The target was a PqqD family protein from the Bacteroidota/Chlorobiota group.

Target sequence: MRDSNFLEYYPKRVCEFEVNDELVTVLFKKEKLTFVEKTFFKSRASKPHKIDLDEIGSFVWHLCDGKNSVNSIVEKGREHFGEKIEPAEDRLELFLTEMNKNRLIQIFKKVDTKNVIEN

Starting minibinder sequence: DEEFWIEVDFDVDPDKSLPEQFVSVVRAHALLSGLSNEDFEKRLSDNFYEIIEDMAEEVKKDGNEEAKEEFIEFLKEFIEVLQQ

All structures and outcomes here were computed, by comparing predicted complexes, and none was measured.

The first variant modeled was S17A+L18Q+G34S, and it appeared to impair predicted binding severely. In the starting design, binder L18 on helix 1 lay against target F28, F41 and H49, while binder S17 and G34 only grazed the surface. The variant could not be placed reliably, but a polar glutamine probably suited that aromatic patch poorly. The starting design remained the current lead.

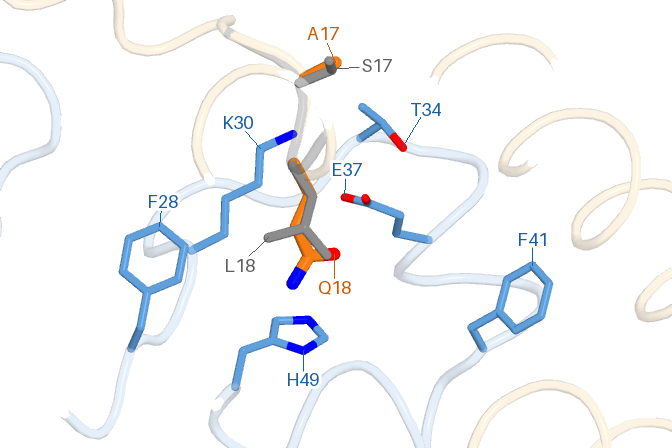
L18Q and S17A near target F28, K30, F41 and H49, with old side chains gray, new ones orange and target residues blue. Each close-up shows one of several predicted models, with close polar atoms joined by dashes; a bond that most other predictions lack is treated as absent in the text.

In models of the complex, the F22S+S33Y variant bound far less favorably than the current lead and had no dependable placement. Binder F22 had rested on target I51, and binder S33 had hydrogen-bonded to target D54. Lost hydrophobic cover at 22 or crowding by a ring at 33 could each have been responsible.

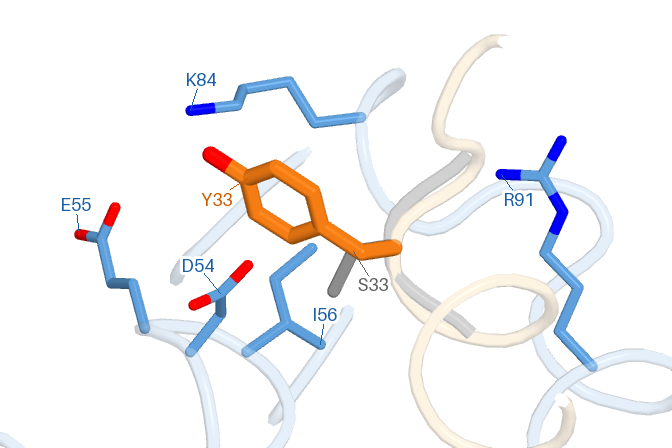
S33Y near target D54, I56 and R91.

Introducing E3S+L32W+F71V was predicted to lower binding sharply, and left the binding mode uncertain. Binder L32 had nestled among target I56, R91, L92 and F95, a pocket that may have been too small for tryptophan. The other edits replaced a salt-bridge partner of target K110 and a ring touching target F40, so the cause was not isolated.

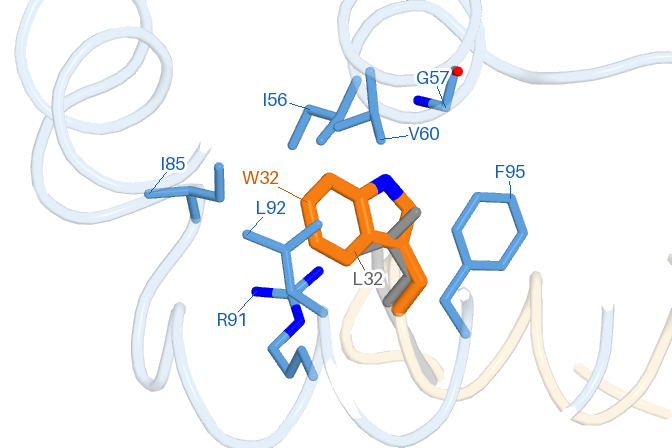
L32W among target I56, R91, L92 and F95.

The L31M+E70A variant's predicted grip on the target was tighter than before, and it became the current lead. Methionine kept leucine's contact with target L94. On binder helix 3, E70 had touched target V36 and F40 and hydrogen-bonded to T39, whereas alanine simply rested on that threonine. Removing a charge from this largely hydrophobic patch may have helped, although neither edit was tested alone.

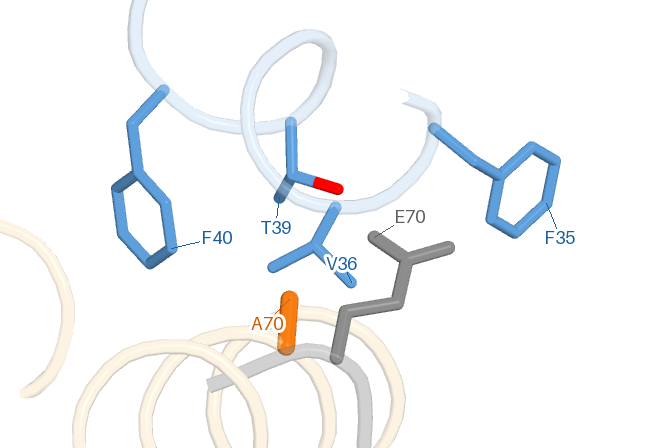
E70A beside target V36, T39 and F40.

As a variant of the current lead, L18E+V25W was predicted to be a much weaker binder. Binder L18 had contacted target F28, K30, F41 and H49, and binder V25 had fitted against target I51, N102 and L104. No trustworthy complex emerged, plausibly because one edit put a charge among aromatic rings and the other overfilled a small site.

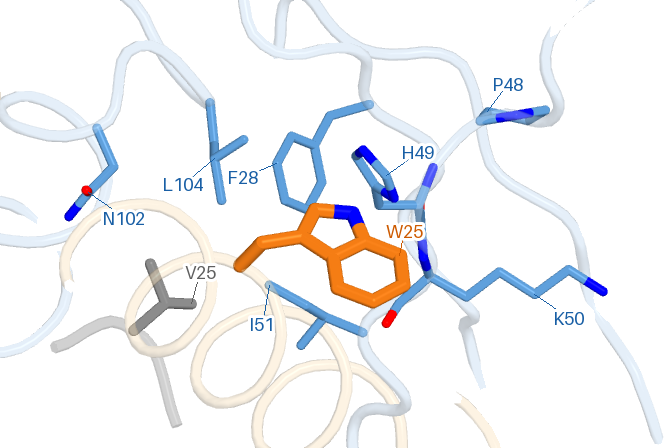
V25W, laid onto the earlier design's pose, near target I51, N102 and L104.

When P14V+A28L+F74W was modeled, it appeared to impair binding greatly, with no reliable docked arrangement. Binder A28 had sat against target F95 and E98, while binder P14 and F74 were peripheral. Leucine may have held helix 1 away from the target, though the other edits could also have disturbed the binder's fold.

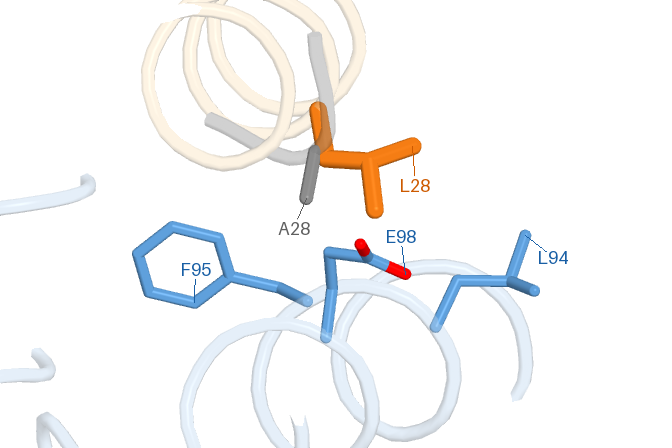
A28L facing target L94, F95 and E98.

In the computed complex, the I6L+V8I+D9S variant bound about as favorably as the current lead, which was kept. Binder positions 6 and 8 retained their backbone hydrogen bonds to target K109 and I107. Binder I8 added packing against those same residues, while L6 lost contact with target V111 and binder position 9 stayed marginal. Pairing through the backbone probably made this stretch tolerant.

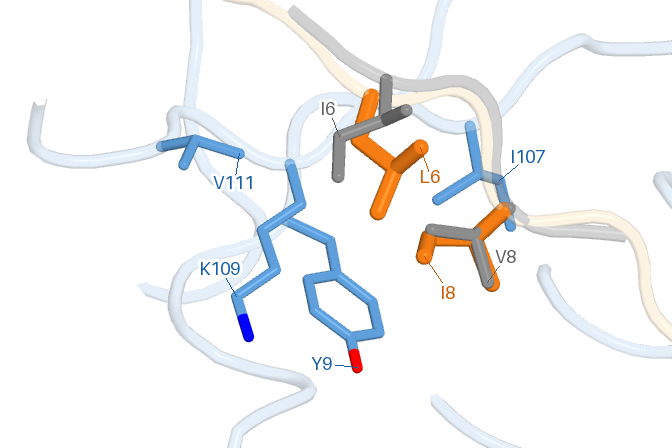
V8I and I6L along target Y9, I107, K109 and V111.

Introducing V8I+L18A was predicted to lower binding. Binder I8 made the same contacts as in the preceding neutral variant, which pointed toward L18A. Alanine still touched target K30 and made backbone hydrogen bonds to K32 and H49, but no longer packed against target F28, F41 or H49. The new bonds apparently could not replace that nonpolar cover.

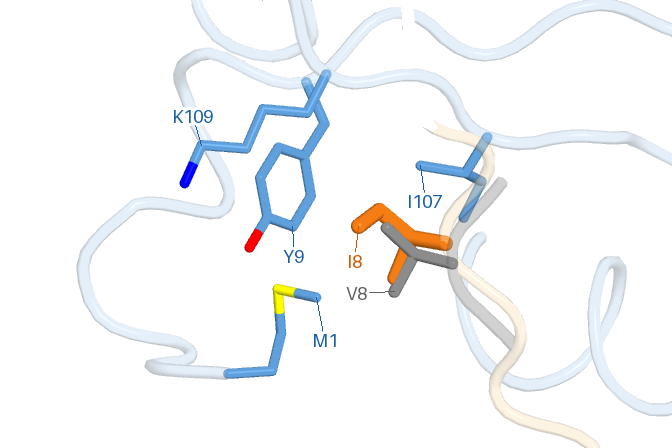
V8I near target Y9, I107 and K109.

The I6E+K16L+D54N variant's modeled grip was about as tight as before, and it was not carried forward. Binder E6 kept the backbone pairing with target K109 and also leaned on it. Binder L16 lost a hydrogen bond to target N102, and binder N54 lost the salt bridge to target K47. Either these polar links mattered little or the gains offset them.

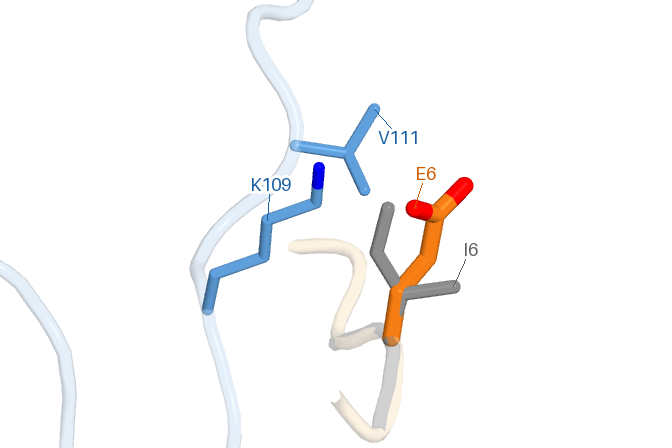
I6E beside target K109 and V111.

Relative to the current lead, F10Q+S17E was a weaker binder in the prediction. The ring of binder F10 had reached target F6, Y9, T97, N100, K101 and I107, of which glutamine kept only N100. Binder position 17 hardly met the target in either form, so vacating the ring's pocket was the likelier cause.

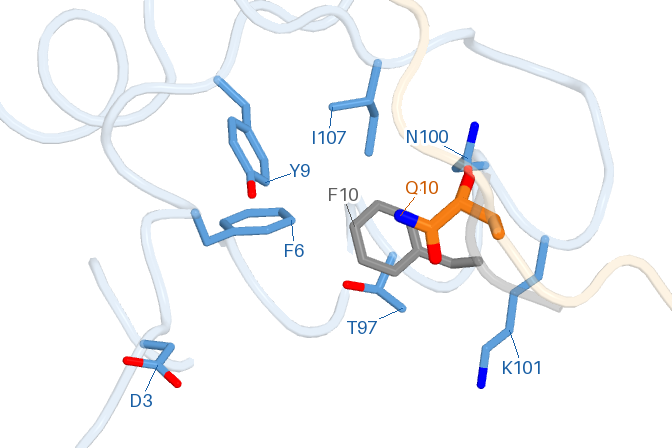
F10Q among target F6, Y9, T97, N100, K101 and I107.

The next variant modeled was D54Y+E77K, which appeared to leave binding essentially unaffected and was not kept. Tyrosine traded the salt bridge with target K47 for packing against target F40 and F41 and a hydrogen bond to the F40 backbone. E77K removed a negative charge near target E37, but the lysine found no lasting partner.

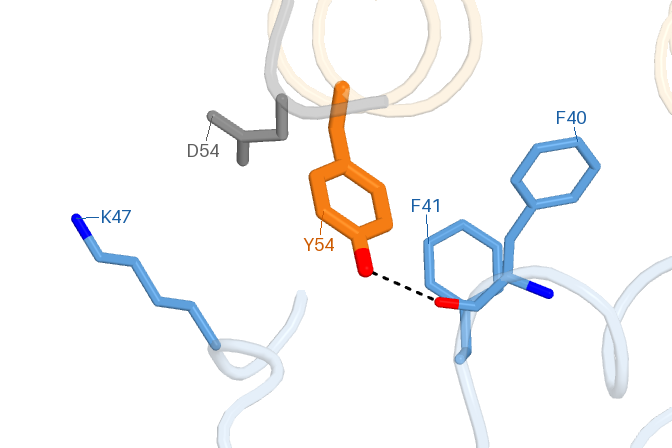
Binder edit D54Y near target F40, F41 and K47.

In models of the complex, E2P+V8I+F22I bound more favorably than the current lead and replaced it. Binder P2 made no persistent contact, and I8 shifted its packing from target Y9 to K109. Binder F22 had touched target F28, H49 and I51, whereas isoleucine touched only H49. Elsewhere, binder L32 reached target V60. A smaller hydrophobe at 22 may have let helix 1 settle better, but the contacts did not clearly explain the gain.

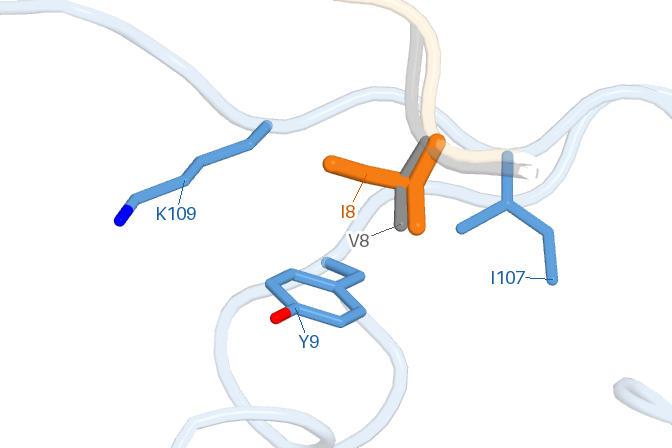
V8I alongside target Y9, I107 and K109.

Introducing F10L+S33N+M55Q was predicted to lower binding steeply. Binder L10 held on to target T97 and N100 but lost F6, Y9, K101 and I107, suggesting that a smaller hydrophobe could not stand in for the ring. Binder N33 kept the hydrogen bond to target D54 but lost target I56, and binder Q55 exchanged target F41 for R44. All three edits may have contributed.

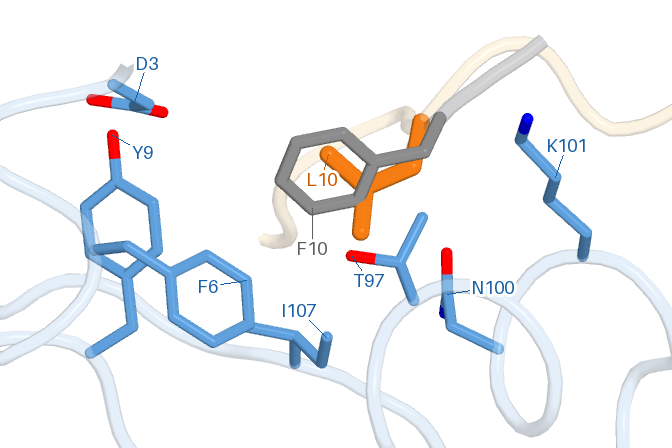
F10L among target F6, Y9, T97, N100, K101 and I107.

The I6M+I22V variant's computed grip was neither appreciably tighter nor looser than before, so the current lead stood. Methionine preserved the backbone pairing with target K109 and the contact with V111, and valine still met target H49. Both swaps kept nonpolar side chains against the same partners, which likely explained the tolerance.

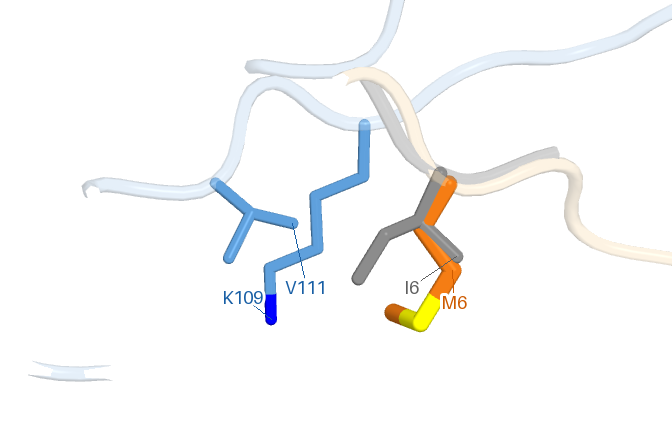
I6M beside target K109 and V111.

As a variant of the current lead, D62Y+E73D was predicted to be about equally effective, and it was not adopted. Binder position 62 had no stable contact before or after, and the shorter aspartate at 73 no longer reached target V36. Both positions seemed peripheral to binding.

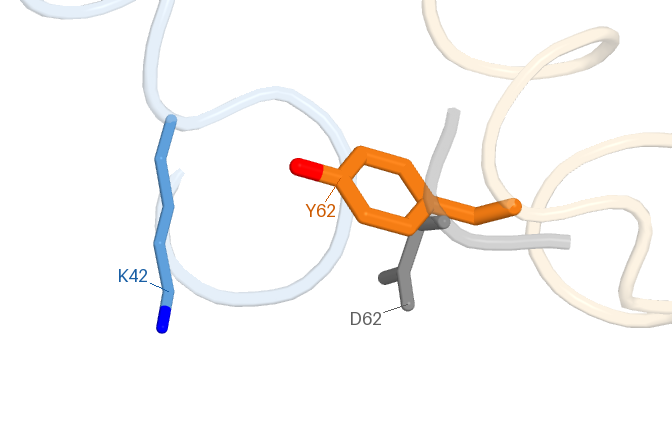
D62Y with target K42.

Modeling M31V+E73A likewise suggested little effect on binding, and the current lead was retained. Binder V31 still touched target L94, and binder A73 still touched target V36. Short nonpolar side chains were apparently enough to maintain both contacts.

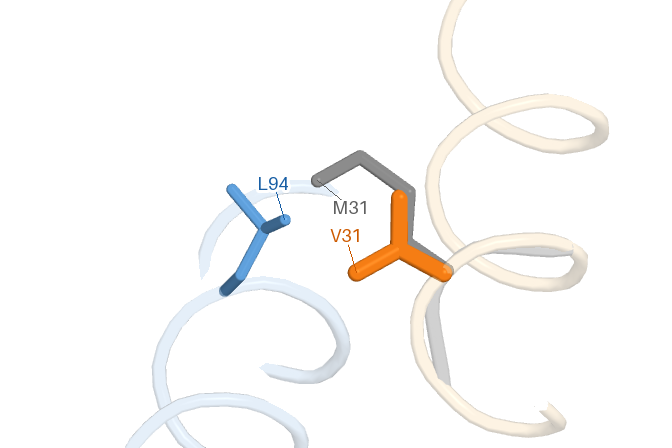
M31V beside target L94.

In the predicted complex, the R43I+I51N variant bound less favorably than the current lead. On binder helix 2, R43 had hydrogen-bonded to the backbone of target D52, which an isoleucine side chain cannot do. Binder I51 had rested on target H49, while asparagine instead hydrogen-bonded to target R44. Either loss could have explained the decline.

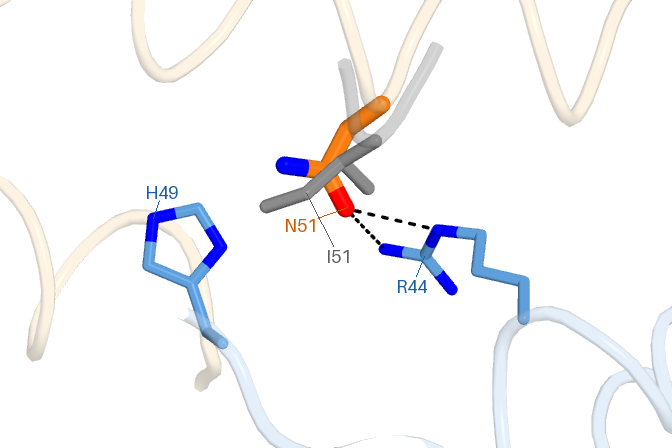
Binder edit I51N near target R44 and H49.

Introducing Q21F+D54Q was predicted to leave binding intact, and the current lead was unchanged. Binder F21 kept target F28 and N102, lost K30, and added the hydrophobic target residues I51 and L104. Binder Q54 gave up the salt bridge to target K47 and lay against target F41. The extra nonpolar contact brought no evident net benefit.

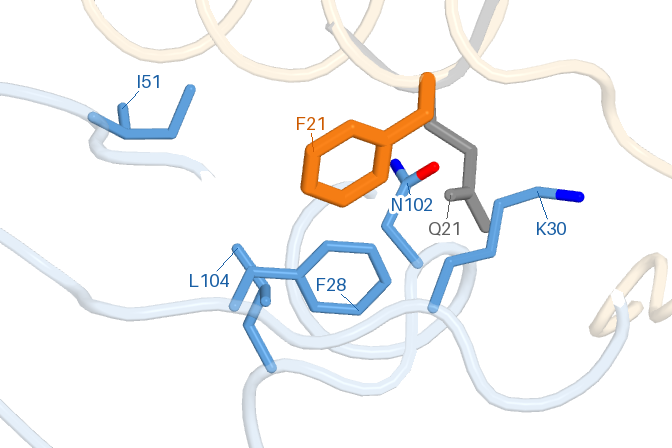
Q21F among target F28, K30, I51, N102 and L104.

The L18V+H29N variant's predicted grip was tighter than before, and it became the current lead. Binder position 18 stayed hydrophobic but moved from target F28 to K30 and H49, losing its backbone hydrogen bond to target E37. Binder N29 preserved histidine's hydrogen bonds to the backbone and side chain of target D54, kept target L53 and gained F95. The compact amide may have made the same bonds with a better fit, though the edits were not tested separately.

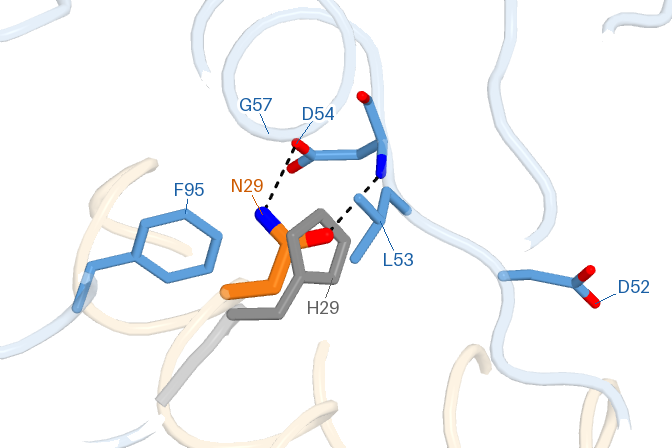
H29N near target L53, D54 and F95.

That variant was the best design overall and was predicted to bind far better than the start. It carried E2P+V8I+L18V+F22I+H29N+L31M+E70A.

Final sequence: DPEFWIEIDFDVDPDKSVPEQIVSVVRANAMLSGLSNEDFEKRLSDNFYEIIEDMAEEVKKDGNEEAKEAFIEFLKEFIEVLQQ

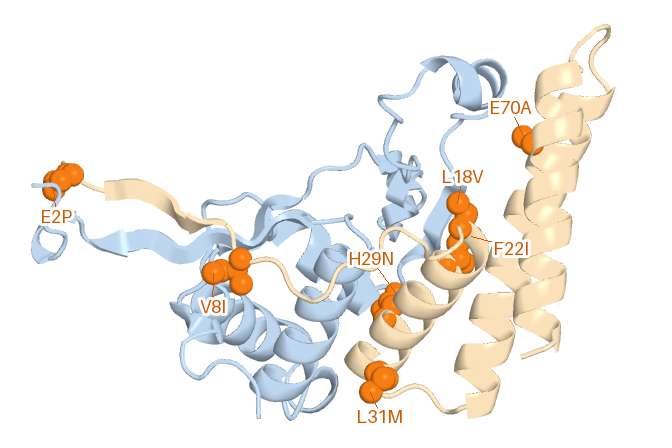
The whole final complex, with the target pale blue, the binder pale orange and side chains that differ from the start as orange spheres.

The predictions favored a binder that paired its backbone at positions 4, 6 and 8 with target V111, K109 and I107, then set the aromatic ring of binder F10 among target F6, T97, N100, K101 and I107. Along binder helix 1, they favored moderate hydrophobes at 18 and 22, small side chains at 25 and 28, and leucine at 32 against target I56, L92 and F95. Around target D52 and D54, the preferred designs offered hydrogen-bonding groups from binder N29, S33 and R43. Alanine at binder 70 accompanied a gain, while positions 6, 31, 54, 62 and 73 tolerated change.

The predictions disfavored variants that replaced binder F10, put alanine or a polar residue at 18 or serine at 22, enlarged 25, 28, 32 or 33, or replaced R43 and I51 together. Because every variant combined edits, these preferences were inferences, but overall they favored a filled aromatic pocket, modestly sized side chains on helix 1 and preserved hydrogen bonds to target D54.